# Mutational analysis of a minibinder against a Mur ligase N-terminal domain

The target is a Mur ligase N-terminal catalytic domain-containing protein from Bacteroidota.

Target sequence: MEFNAIKKIYFIGIGGIGMSALARYFTLHGAEVHGYDRTETDLTRALAAEGMHVHYTDDVNLIPEGVDLVVWTPAVP

Starting binder, the first parent sequence: EYRVSVLNKDGEEFTFDIPNADEELQDLAVVAFAILVSGFISKELSREEKRKEIIEILKEVFPDADEELIEEIADQVLDKLEQ

The predicted pose of the binder on its target:
């Protein structure tokens, strides 16, 4: 493990294939993963079953405190 | 045309734009960029050591991806971050 500096990560769009792959990677390496996606899918439910904290409401109050990293991608340029 | 953004705990925001990306390029670039800017890989490592680490991680995350594409993305992201 390279650093202990990244313990809590928040993803916007966690249900995208690239985002979910990264979320799983961090989860496997011991990080606490939280995420938002507009749409509940089989994939986002699988992420939740793997121990990730996924929510589907665009509400800034649902963003956890103490986040070390936020990762997001706009859907279009 | 495709953008990934990372905000670290120090309030630094990093953005990487991926023009003409197909889905596989997007996925590779997202993972490579986020890993490198997050500080997950020690910044005290040489560029070559960082390159080796990120290539290994990309192969772990995307085991079916073309190895030459992985190496190309790793180099592009490292070049961007070292400017």
């Amino acid at each position: 493990m390279e650093f202990n500096a990244i313990k809590k990560i928040y993803f916007i769009g966690i249900g995208g294939i690239g985002m979910s792959a990264l979320a799983r990677y961090f989860t496997l390496h011991g990080a606490e993963v939280h995420g938002y996606d507009r749409t509940e899918t089989d994939l986002t439910r699988a992420l939740a079953a793997e121990g990730m904290h996924v929510h589907y409401t665009d509400d800034v109050n649902l963003i956890p405190e103490g986040v070390d990293l936020v990762v997001w991608t706009p859907a279009v340029p | 045309e495709y953008r990934v953004s990372v905000l670290n705990k120090d309030g630094e925001e990093f953005t990487f734009d991926i023009p003409n990306a197909d889905e596989e390029l997007q996925d590779l670039a997202v993972v490579a960029f986020a890993i490198l800017v997050s500080g997950f890989i020690s910044k005290e490592l040489s560029r070559e050591e960082k390159r080796k680490e990120i290539i290994e991680i990309l192969k772990e995350v995307f085991p079916d991806a073309d190895e030459e594409l992985i190496e190309e993305i790793a180099d592009q992201v490292l070049d961007k971050l070292e400017q």

The structures and the effects described here are computed, not measured: likely, but unverified, predictions from a structural model.

## E23I and K43F

E23I and K43F against the target: predicted unfavorable. In the parent sequence, E23 lies on helix 1 and only grazes the target's I17, while K43 sits in a loop with no lasting contact. Both mutations replace a charged side chain with a hydrophobic one. The model finds no reliable placement for the variant, so its contacts cannot be compared. One possible reason is that neither site offers the new apolar surface a partner. The two effects cannot be separated, and the parent sequence keeps E23 and K43.

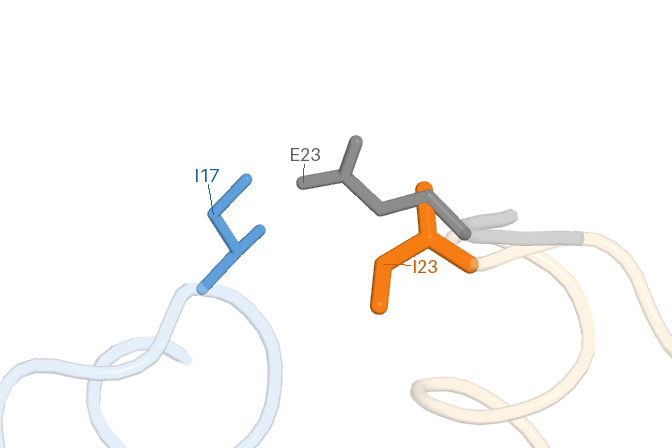
Close-up of E23I, with the old side chain in gray, the new one in orange and the target's I17 in blue. These views use one predicted model apiece and draw its polar contacts as dashes; the description keeps to bonds found in a majority of the models.

## E13R and I35L

The interaction made by the E13R and I35L variant is predicted to gain strength over the parent sequence. On strand 2, E13 lies against the target's W72, and R13 does the same despite its reversed charge. On helix 1, I35 touches the target's L22 and Y25; L35 holds both and adds F26. Leucine is as large and as apolar as isoleucine but differently branched, which may suit this greasy patch better. The binder's Y2 loses its contact with T73. The gain belongs to the pair, and both mutations enter the parent sequence.

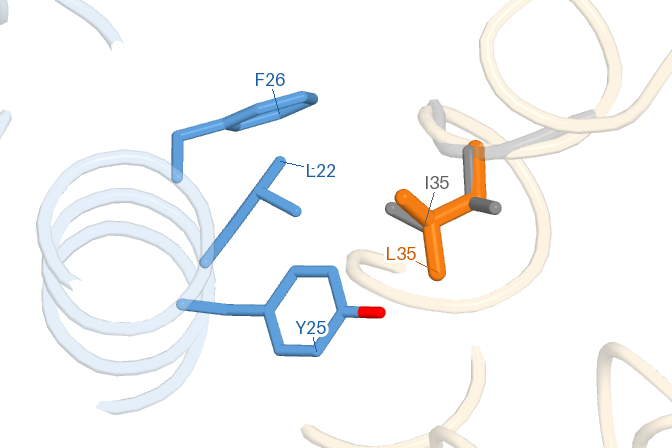
Close-up of I35L beside the target's L22, Y25 and F26.

## V4S, E23I, G39N and I41L

With V4S, E23I, G39N and I41L, binding comes out much weaker than for the parent sequence, according to the model. On strand 1, V4 lightly touches the target's V71 and W72, whereas S4 hydrogen-bonds to T73 and rests against it. I23 loses the faint contact that E23 had with I17, N39 loses those of G39 with F3 and I6, and position 41 contacts nothing steadily before or after. The whole binder shifts: D27 gives up I17 and its hydrogen bond to the backbone of G18, and S38 leaves L69. The new polar contact at S4 probably does not repay these losses. Which mutation causes the shift is unknown, and none is kept.

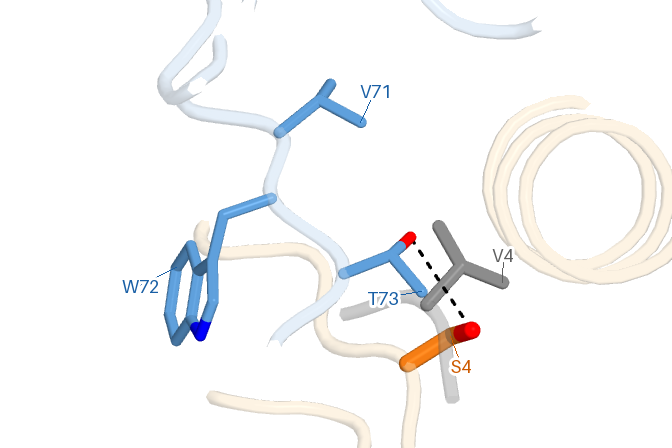
Close-up of V4S near the target's V71, W72 and T73.

## L35V and F40A

Against the parent sequence, the L35V and F40A variant is predicted to lose on affinity. L35 on helix 1 contacts the target's L22, Y25 and F26; the shorter V35 only skims L22 and Y25. In the loop that follows, F40 covers the target's I6, Y25 and F26. A40 instead touches F3 and forms a backbone-to-backbone hydrogen bond with E2. Elsewhere, the binder's E60 gains a hydrogen bond to H29. The likely reason for the loss is size, since both mutations shrink side chains that fill an apolar surface. Their shares cannot be divided, and L35 and F40 stay.

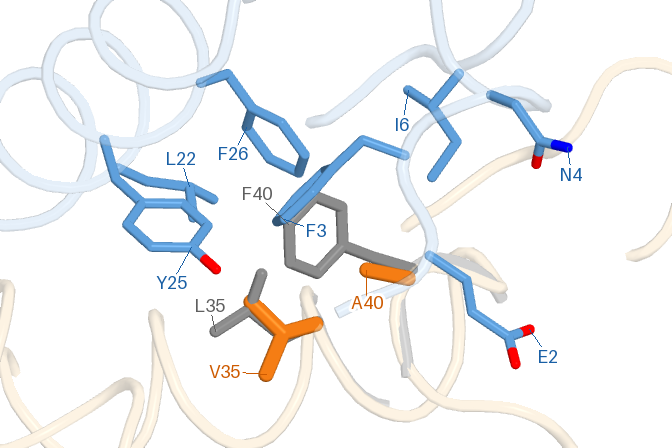
Close-up of F40A and L35V, with the target's F3, I6, L22, Y25 and F26 among the residues drawn.

## L7V

Applied to the parent sequence, L7V is predicted to disfavor binding. Position 7 is on strand 1, where L7 pairs with the target's V70 through a backbone-to-backbone hydrogen bond and lays its side chain on W72. V7 keeps both interactions, and the binder's V30 even gains a contact with M19. The listed contacts therefore do not explain the loss. Because the mutation is tested alone, the effect does belong to it, and L7 remains in the parent sequence.

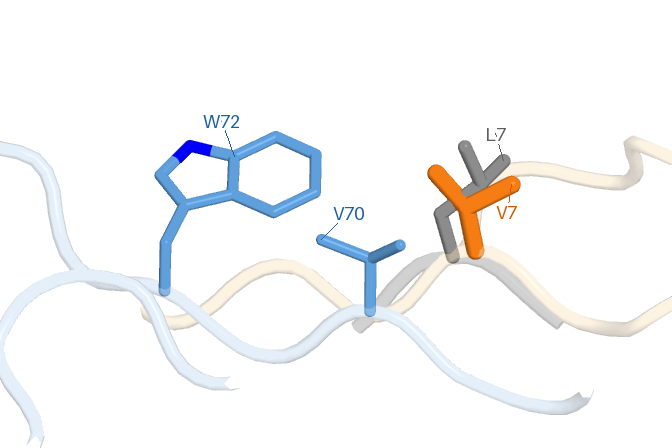
Close-up of L7V beside the target's V70 and W72.

## I57V

Against the parent sequence, I57V is predicted to leave the binder essentially unchanged. I57 sits on helix 2 and packs against the target's Y25, and V57 makes the same contact. Valine is one carbon smaller but equally apolar, which probably suffices here. The parent sequence retains I57.

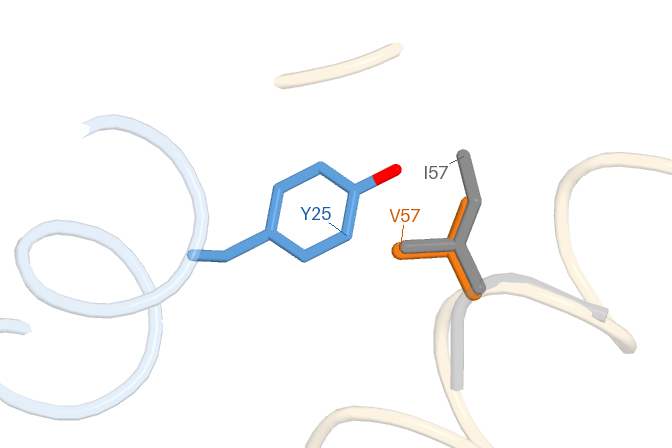
Close-up of I57V next to the target's Y25.

## V31I and F40L

V31I and F40L against the target: predicted strongly unfavorable. V31, on helix 1, contacts the target's L22, and F40, in the loop after that helix, covers I6, Y25 and F26. The model cannot settle the variant on the target, so no new contacts can be read. F40L removes an aromatic ring from a patch containing Y25 and F26, which may contribute, but V31I changes at the same time and the blame cannot be assigned. V31 and F40 are retained.

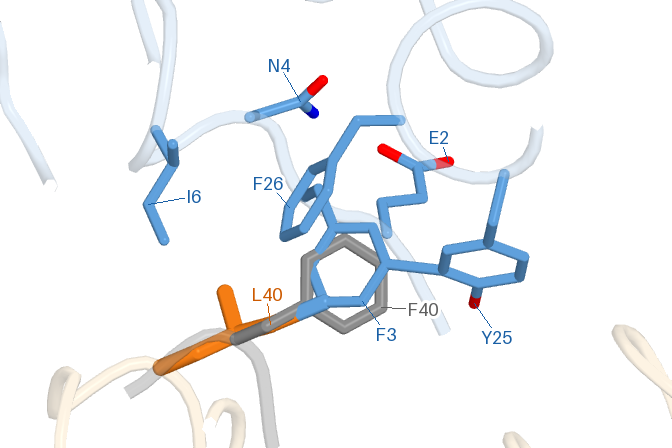
Close-up of F40L, with the target's I6, Y25 and F26 among the residues drawn.

## V6L, E60Q, V61A and F62M

The interaction made by the V6L, E60Q, V61A and F62M variant is predicted to lose much of its strength against the parent sequence. V6, on strand 1, packs on the target's L69 and V71. At the other end of the interface, E60 and V61 on helix 2 touch Y25, V61 also reaches A21, and F62 in the next loop covers A21 as well. No dependable placement emerges for the variant. Changing the size of several contacting side chains at once may disturb the fit, but no single mutation can be singled out. All four original residues stay.

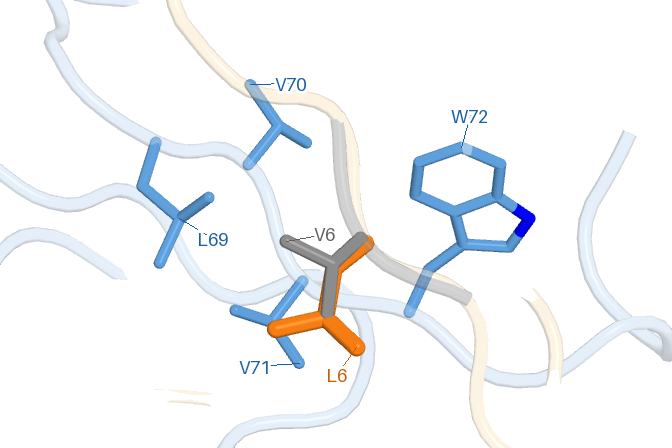
Close-up of V6L beside the target's L69, V70, V71 and W72.

## V4I and S5F

With V4I and S5F, binding is predicted to come out stronger than for the parent sequence. Both positions are on strand 1. V4 brushes the target's V71 and W72, and I4 touches W72 and T73 just as lightly. S5 forms a backbone-to-backbone hydrogen bond with W72 and packs on it; F5 preserves both and extends to P74. The large aromatic ring plausibly covers more of this exposed apolar edge than serine can. The binder's Y2 regains T73, while R13 leaves W72. The two mutations are not separated, and both are carried forward.

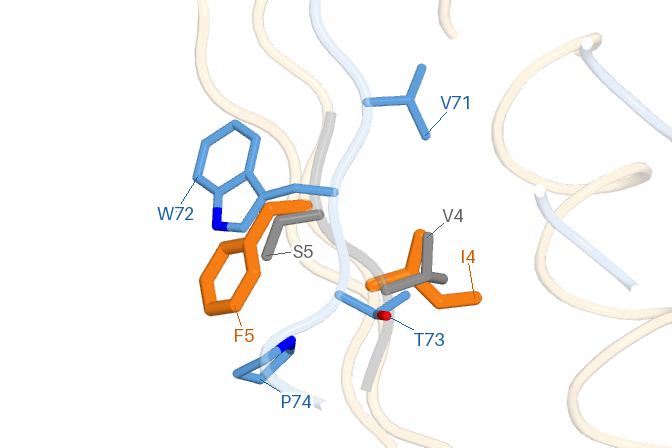
Close-up of S5F and V4I near the target's V71, W72, T73 and P74.

## A34G

Against the parent sequence, the A34G variant is predicted to win on affinity. A34 sits on helix 1 and barely meets the target's L22 and V71; G34 barely meets L22 and F26. The changes lie mostly around it. V30 gains G18 and S38 gains F26, while L35 loses F26, S38 loses L69 and V61 loses A21. Glycine is the smallest residue, so it may let the helix sit more comfortably against the target, though the mixed contacts do not prove this. As the only mutation made, A34G earns the credit and joins the parent sequence.

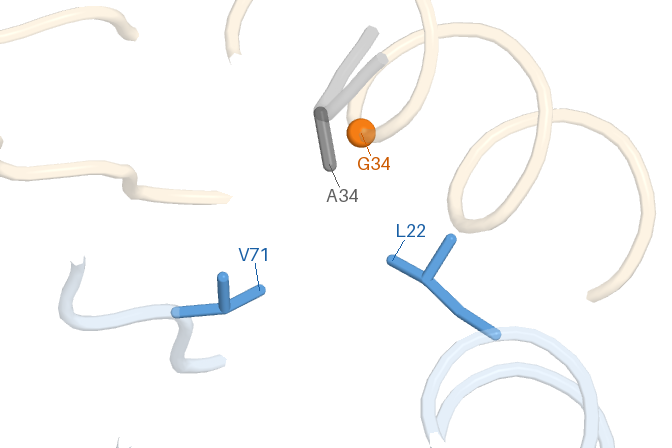
Close-up of A34G beside the target's L22 and V71.

## F5A, N8I, L35I and F40Y

Applied to the parent sequence, F5A, N8I, L35I and F40Y together are predicted to disfavor binding. On strand 1, F5 has its backbone hydrogen bond with the target's W72 and packs on W72 and P74; the binder's new A5 only grazes W72. I8 gains a backbone-to-backbone hydrogen bond with V70, where N8 merely touched D68 and L69. On helix 1, I35 keeps Y25 but loses L22. In the loop, F40 contacts F3, Y25 and H29, whereas Y40 contacts the target's A5, Y25, F26 and H29 and hydrogen-bonds to the backbone of I6. V6 also loses V71. The gains at positions 8 and 40 apparently fail to offset the rest, with the lost bulk at position 5 a likely factor. None of the four is kept.

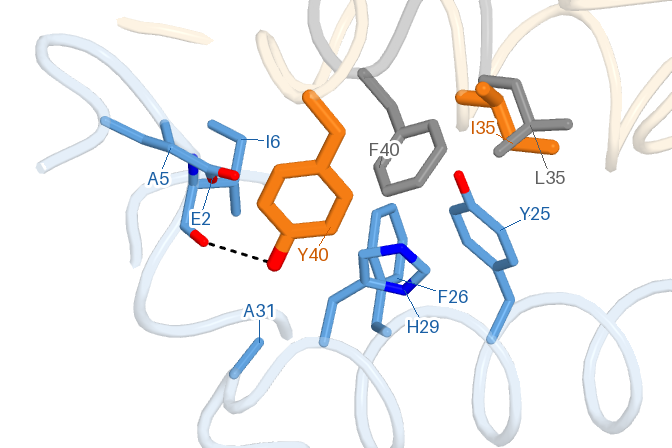
Close-up of F40Y and L35I, with the target's I6, Y25, F26 and H29 among the residues drawn.

## L35D and E60R

Against the parent sequence, L35D and E60R are predicted to leave the binder a far poorer one. L35, on helix 1, packs on the target's L22 and Y25, and E60, on helix 2, lightly touches Y25. The variant has no trustworthy placement on the target. A likely reason is that D35 puts a negative charge where the target presents apolar side chains. E60R reverses a charge nearby and may also matter. L35 and E60 stay in the parent sequence.

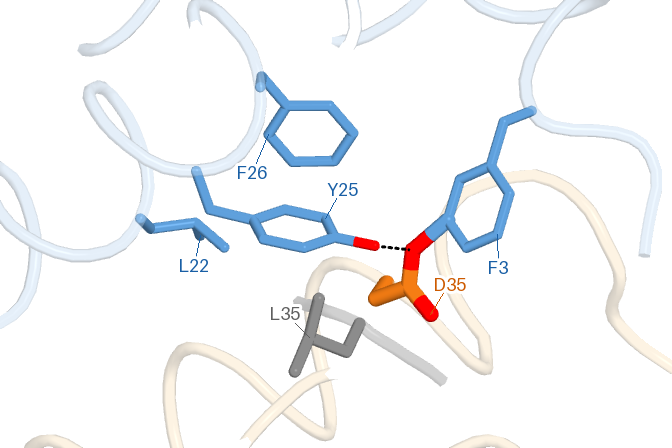
Close-up of L35D near the target's F3, L22, Y25 and F26.

## L7V and G39R

L7V and G39R against the target: predicted unfavorable. On strand 1, V7 keeps the backbone pairing with the target's V70 but loses the contact that L7 makes with W72. In the loop after helix 1, G39 has no steady partner, while R39 lies against F3 and hydrogen-bonds to Y25. The neighboring F40 meanwhile loses Y25 and H29. The bulky arginine may be displacing F40, so that its own contacts come at a price. The shares of the two mutations remain open, and L7 and G39 are retained.

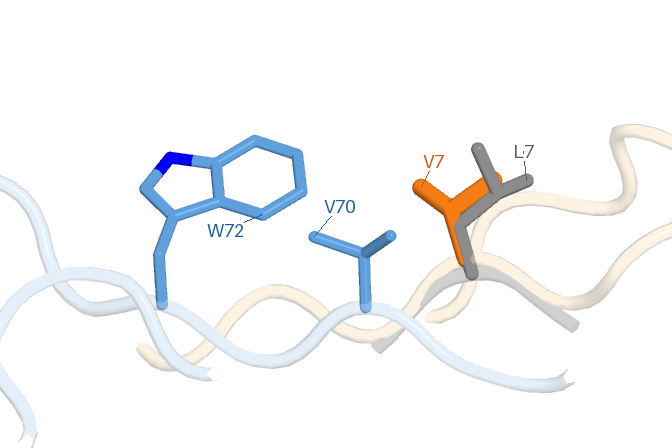
Close-up of L7V beside the target's V70 and W72.

## Y2F, D27N, V30I and F40M

The interaction made by the Y2F, D27N, V30I and F40M variant is predicted to gain strength over the parent sequence. On strand 1, F2 rests on the target's T73 as Y2 does. On helix 1, N27 keeps D27's contacts with I17 and G18 and its hydrogen bond to the backbone of G18, without the negative charge. Further along that helix, I30 holds G18 and M19 and adds T73. In the loop, M40 keeps F40's contacts with F3, Y25 and H29 and adds F26. The larger side chain at position 30 may help by covering more apolar surface, but the gain belongs to the group. All four mutations enter the parent sequence.

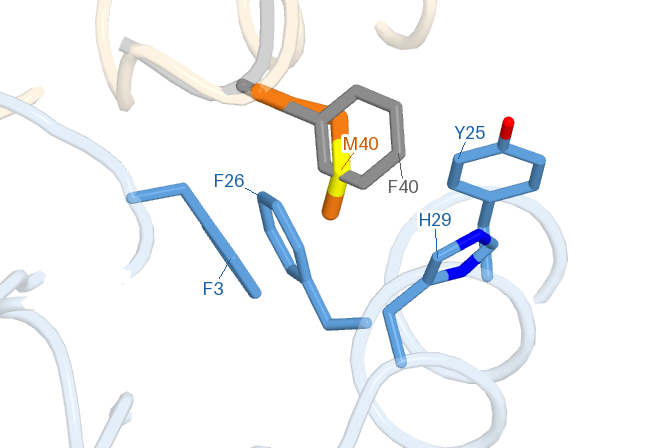
Close-up of F40M among the target's F3, Y25, F26 and H29.

## E23L and M40L

With E23L and M40L, binding is predicted to come out weaker than for the parent sequence. E23, on helix 1, has only a faint contact with the target's I17, and L23 has no steady one. In the loop, M40 touches F3, Y25, F26 and H29; L40 keeps the first three but loses H29. The binder's I4 also loses T73. Leucine's shorter side chain may explain the lost reach at position 40, although E23L changes alongside it. E23 and M40 remain.

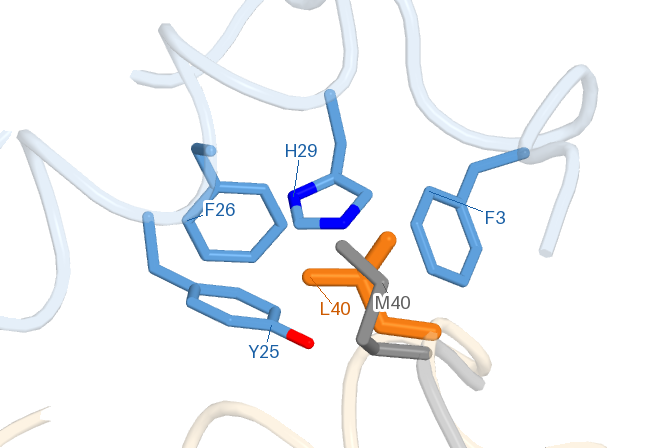
Close-up of M40L near the target's F3, Y25, F26 and H29.

## F2S, N8I, S38M and I57L

Against the parent sequence, the F2S, N8I, S38M and I57L variant is predicted to lose heavily on affinity. On strand 1, F2 packs on the target's T73 and N8 on M1. S38, near the end of helix 1, shares a backbone-to-backbone hydrogen bond with F3 and packs on F26, while I57 on helix 2 covers Y25. The model gives the variant no convincing placement. The much larger methionine at position 38 may crowd a close contact, but the other three mutations could be equally responsible. None is carried forward.

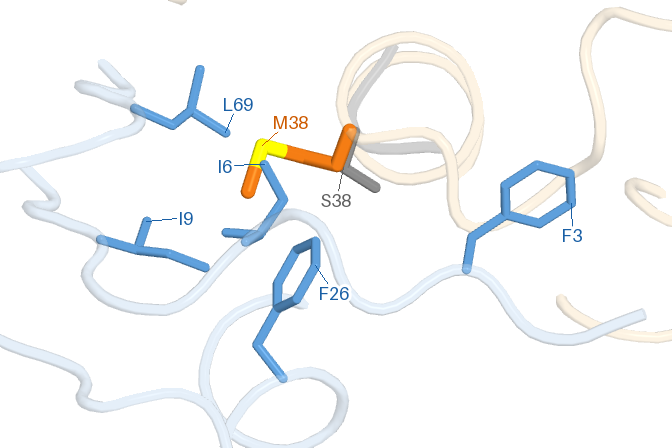
Close-up of S38M, with the target's F3, F26 and L69 among the residues drawn.

## I4P and G34S

Applied to the parent sequence, I4P and G34S are predicted to disfavor binding strongly. On strand 1, I4 packs on the target's T73, while P4 only grazes W72, T73 and P74. On helix 1, S34 gains a firmer contact with L22 than G34 has, and V61 gains A21. Against this, I30 loses G18 and T73, and L35 loses L22. The larger residue at position 34 may push its helical neighbors away, but I4P could equally lie behind the change. I4 and G34 stay.

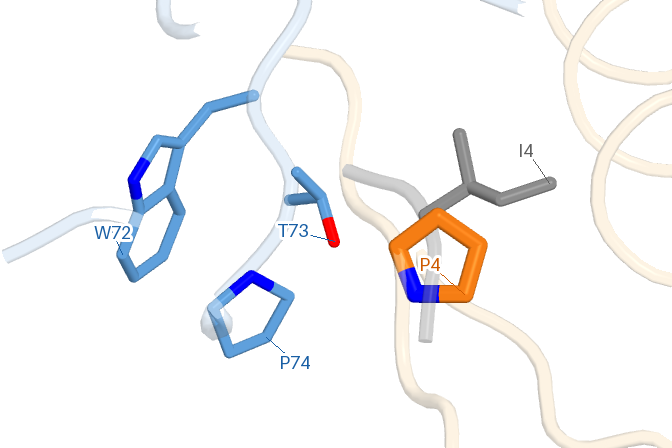
Close-up of I4P beside the target's W72, T73 and P74.

## E1R, E23N, I30K and L35E

Against the parent sequence, E1R, E23N, I30K and L35E are predicted to leave the binder a far poorer one. E1, in the leading loop, and E23, on helix 1, barely meet the target's V76 and I17. The other two helix 1 positions do more: I30 packs on G18, M19 and T73, and L35 on L22 and Y25. The variant cannot be placed with confidence. Charged side chains at positions 30 and 35 are poorly matched to mostly apolar surroundings, a likely though unisolated cause. All four original residues are retained.

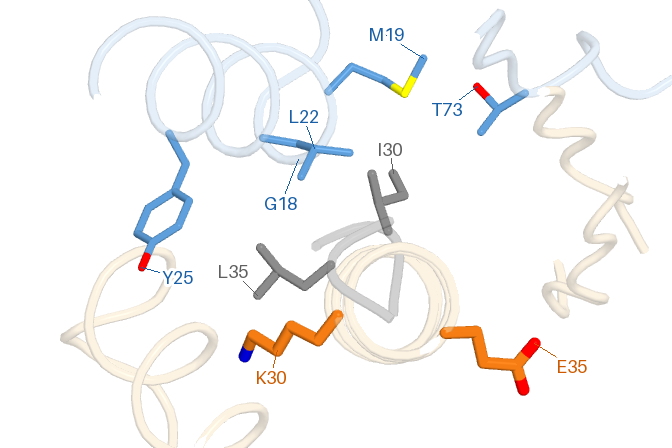
Close-up of I30K and L35E, with the variant laid onto the earlier design's pose, near the target's G18, M19, L22, Y25 and T73.

## L7R

L7R against the target: no predicted effect. On strand 1, R7 preserves the backbone-to-backbone hydrogen bond with the target's V70 but gives up L7's packing on W72. The surviving backbone pairing may help the strand tolerate arginine. It cannot be the whole story, because L7V preserves the same pairing and is predicted to weaken binding. The parent sequence keeps L7.

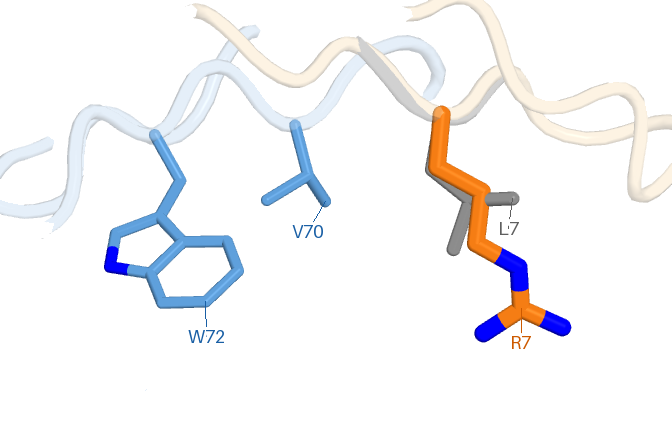
Close-up of L7R beside the target's V70 and W72.

## The final sequence

The best design overall is the variant that introduces Y2F, D27N, V30I and F40M. It also carries E13R, I35L, V4I, S5F and A34G, and its binding is predicted to be far stronger than that of the starting binder.

Final binder: EFRIFVLNKDGERFTFDIPNADEELQNLAIVAFGLLVSGMISKELSREEKRKEIIEILKEVFPDADEELIEEIADQVLDKLEQ

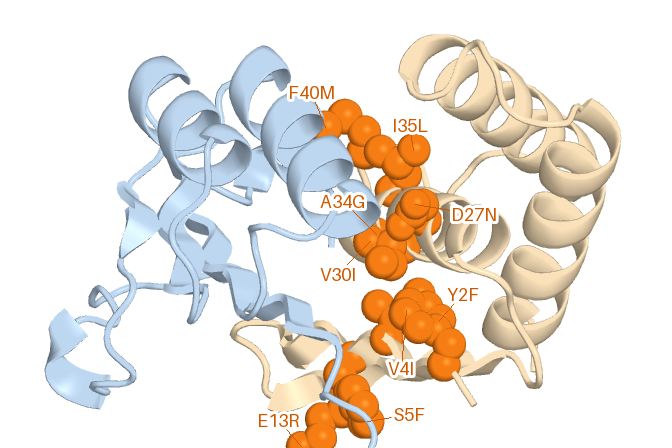
The whole final complex, with the target in pale blue, the binder in pale orange and the side chains that differ from the start as orange spheres.

## What this target wants from a binder

The predictions favor a binder that pairs one strand with the target's edge and covers its apolar helices with greasy side chains. On strand 1, positions 5 and 7 pair with W72 and V70 through their backbones, and K9 adds a backbone hydrogen bond and a salt bridge to D68. Hydrophobic residues suit the side chains at 2, 4 and 5: phenylalanine, isoleucine and phenylalanine all arrive in improved variants, and smaller or polar replacements appear only in weakened ones. Position 7 is harder to read, since valine alone costs binding while arginine alone does not.

On helix 1, the favored pattern is asparagine at 27, for its hydrogen bond to the backbone of G18, isoleucine at 30, valine at 31 and leucine at 35. Acidic residues at 35 and lysine at 30 occur only in much weaker variants, always with other mutations. Glycine at 34 has the clearest support, because it improves the prediction on its own; serine there is seen only alongside I4P.

Position 40 needs a long apolar side chain to cover F3, Y25, F26 and H29. Methionine is the current choice, and alanine and leucine appear only in weakened combinations. On helix 2, position 57 needs a modest apolar contact with Y25, which isoleucine and valine provide equally well.

The predictions advise against charge on the apolar patch around L22 and Y25, lost bulk at positions 5 and 40, and hydrophobic residues at position 23, which never gain a steady contact. Most of these cautions rest on combined mutations, so they are best treated as starting hypotheses and tested one residue at a time.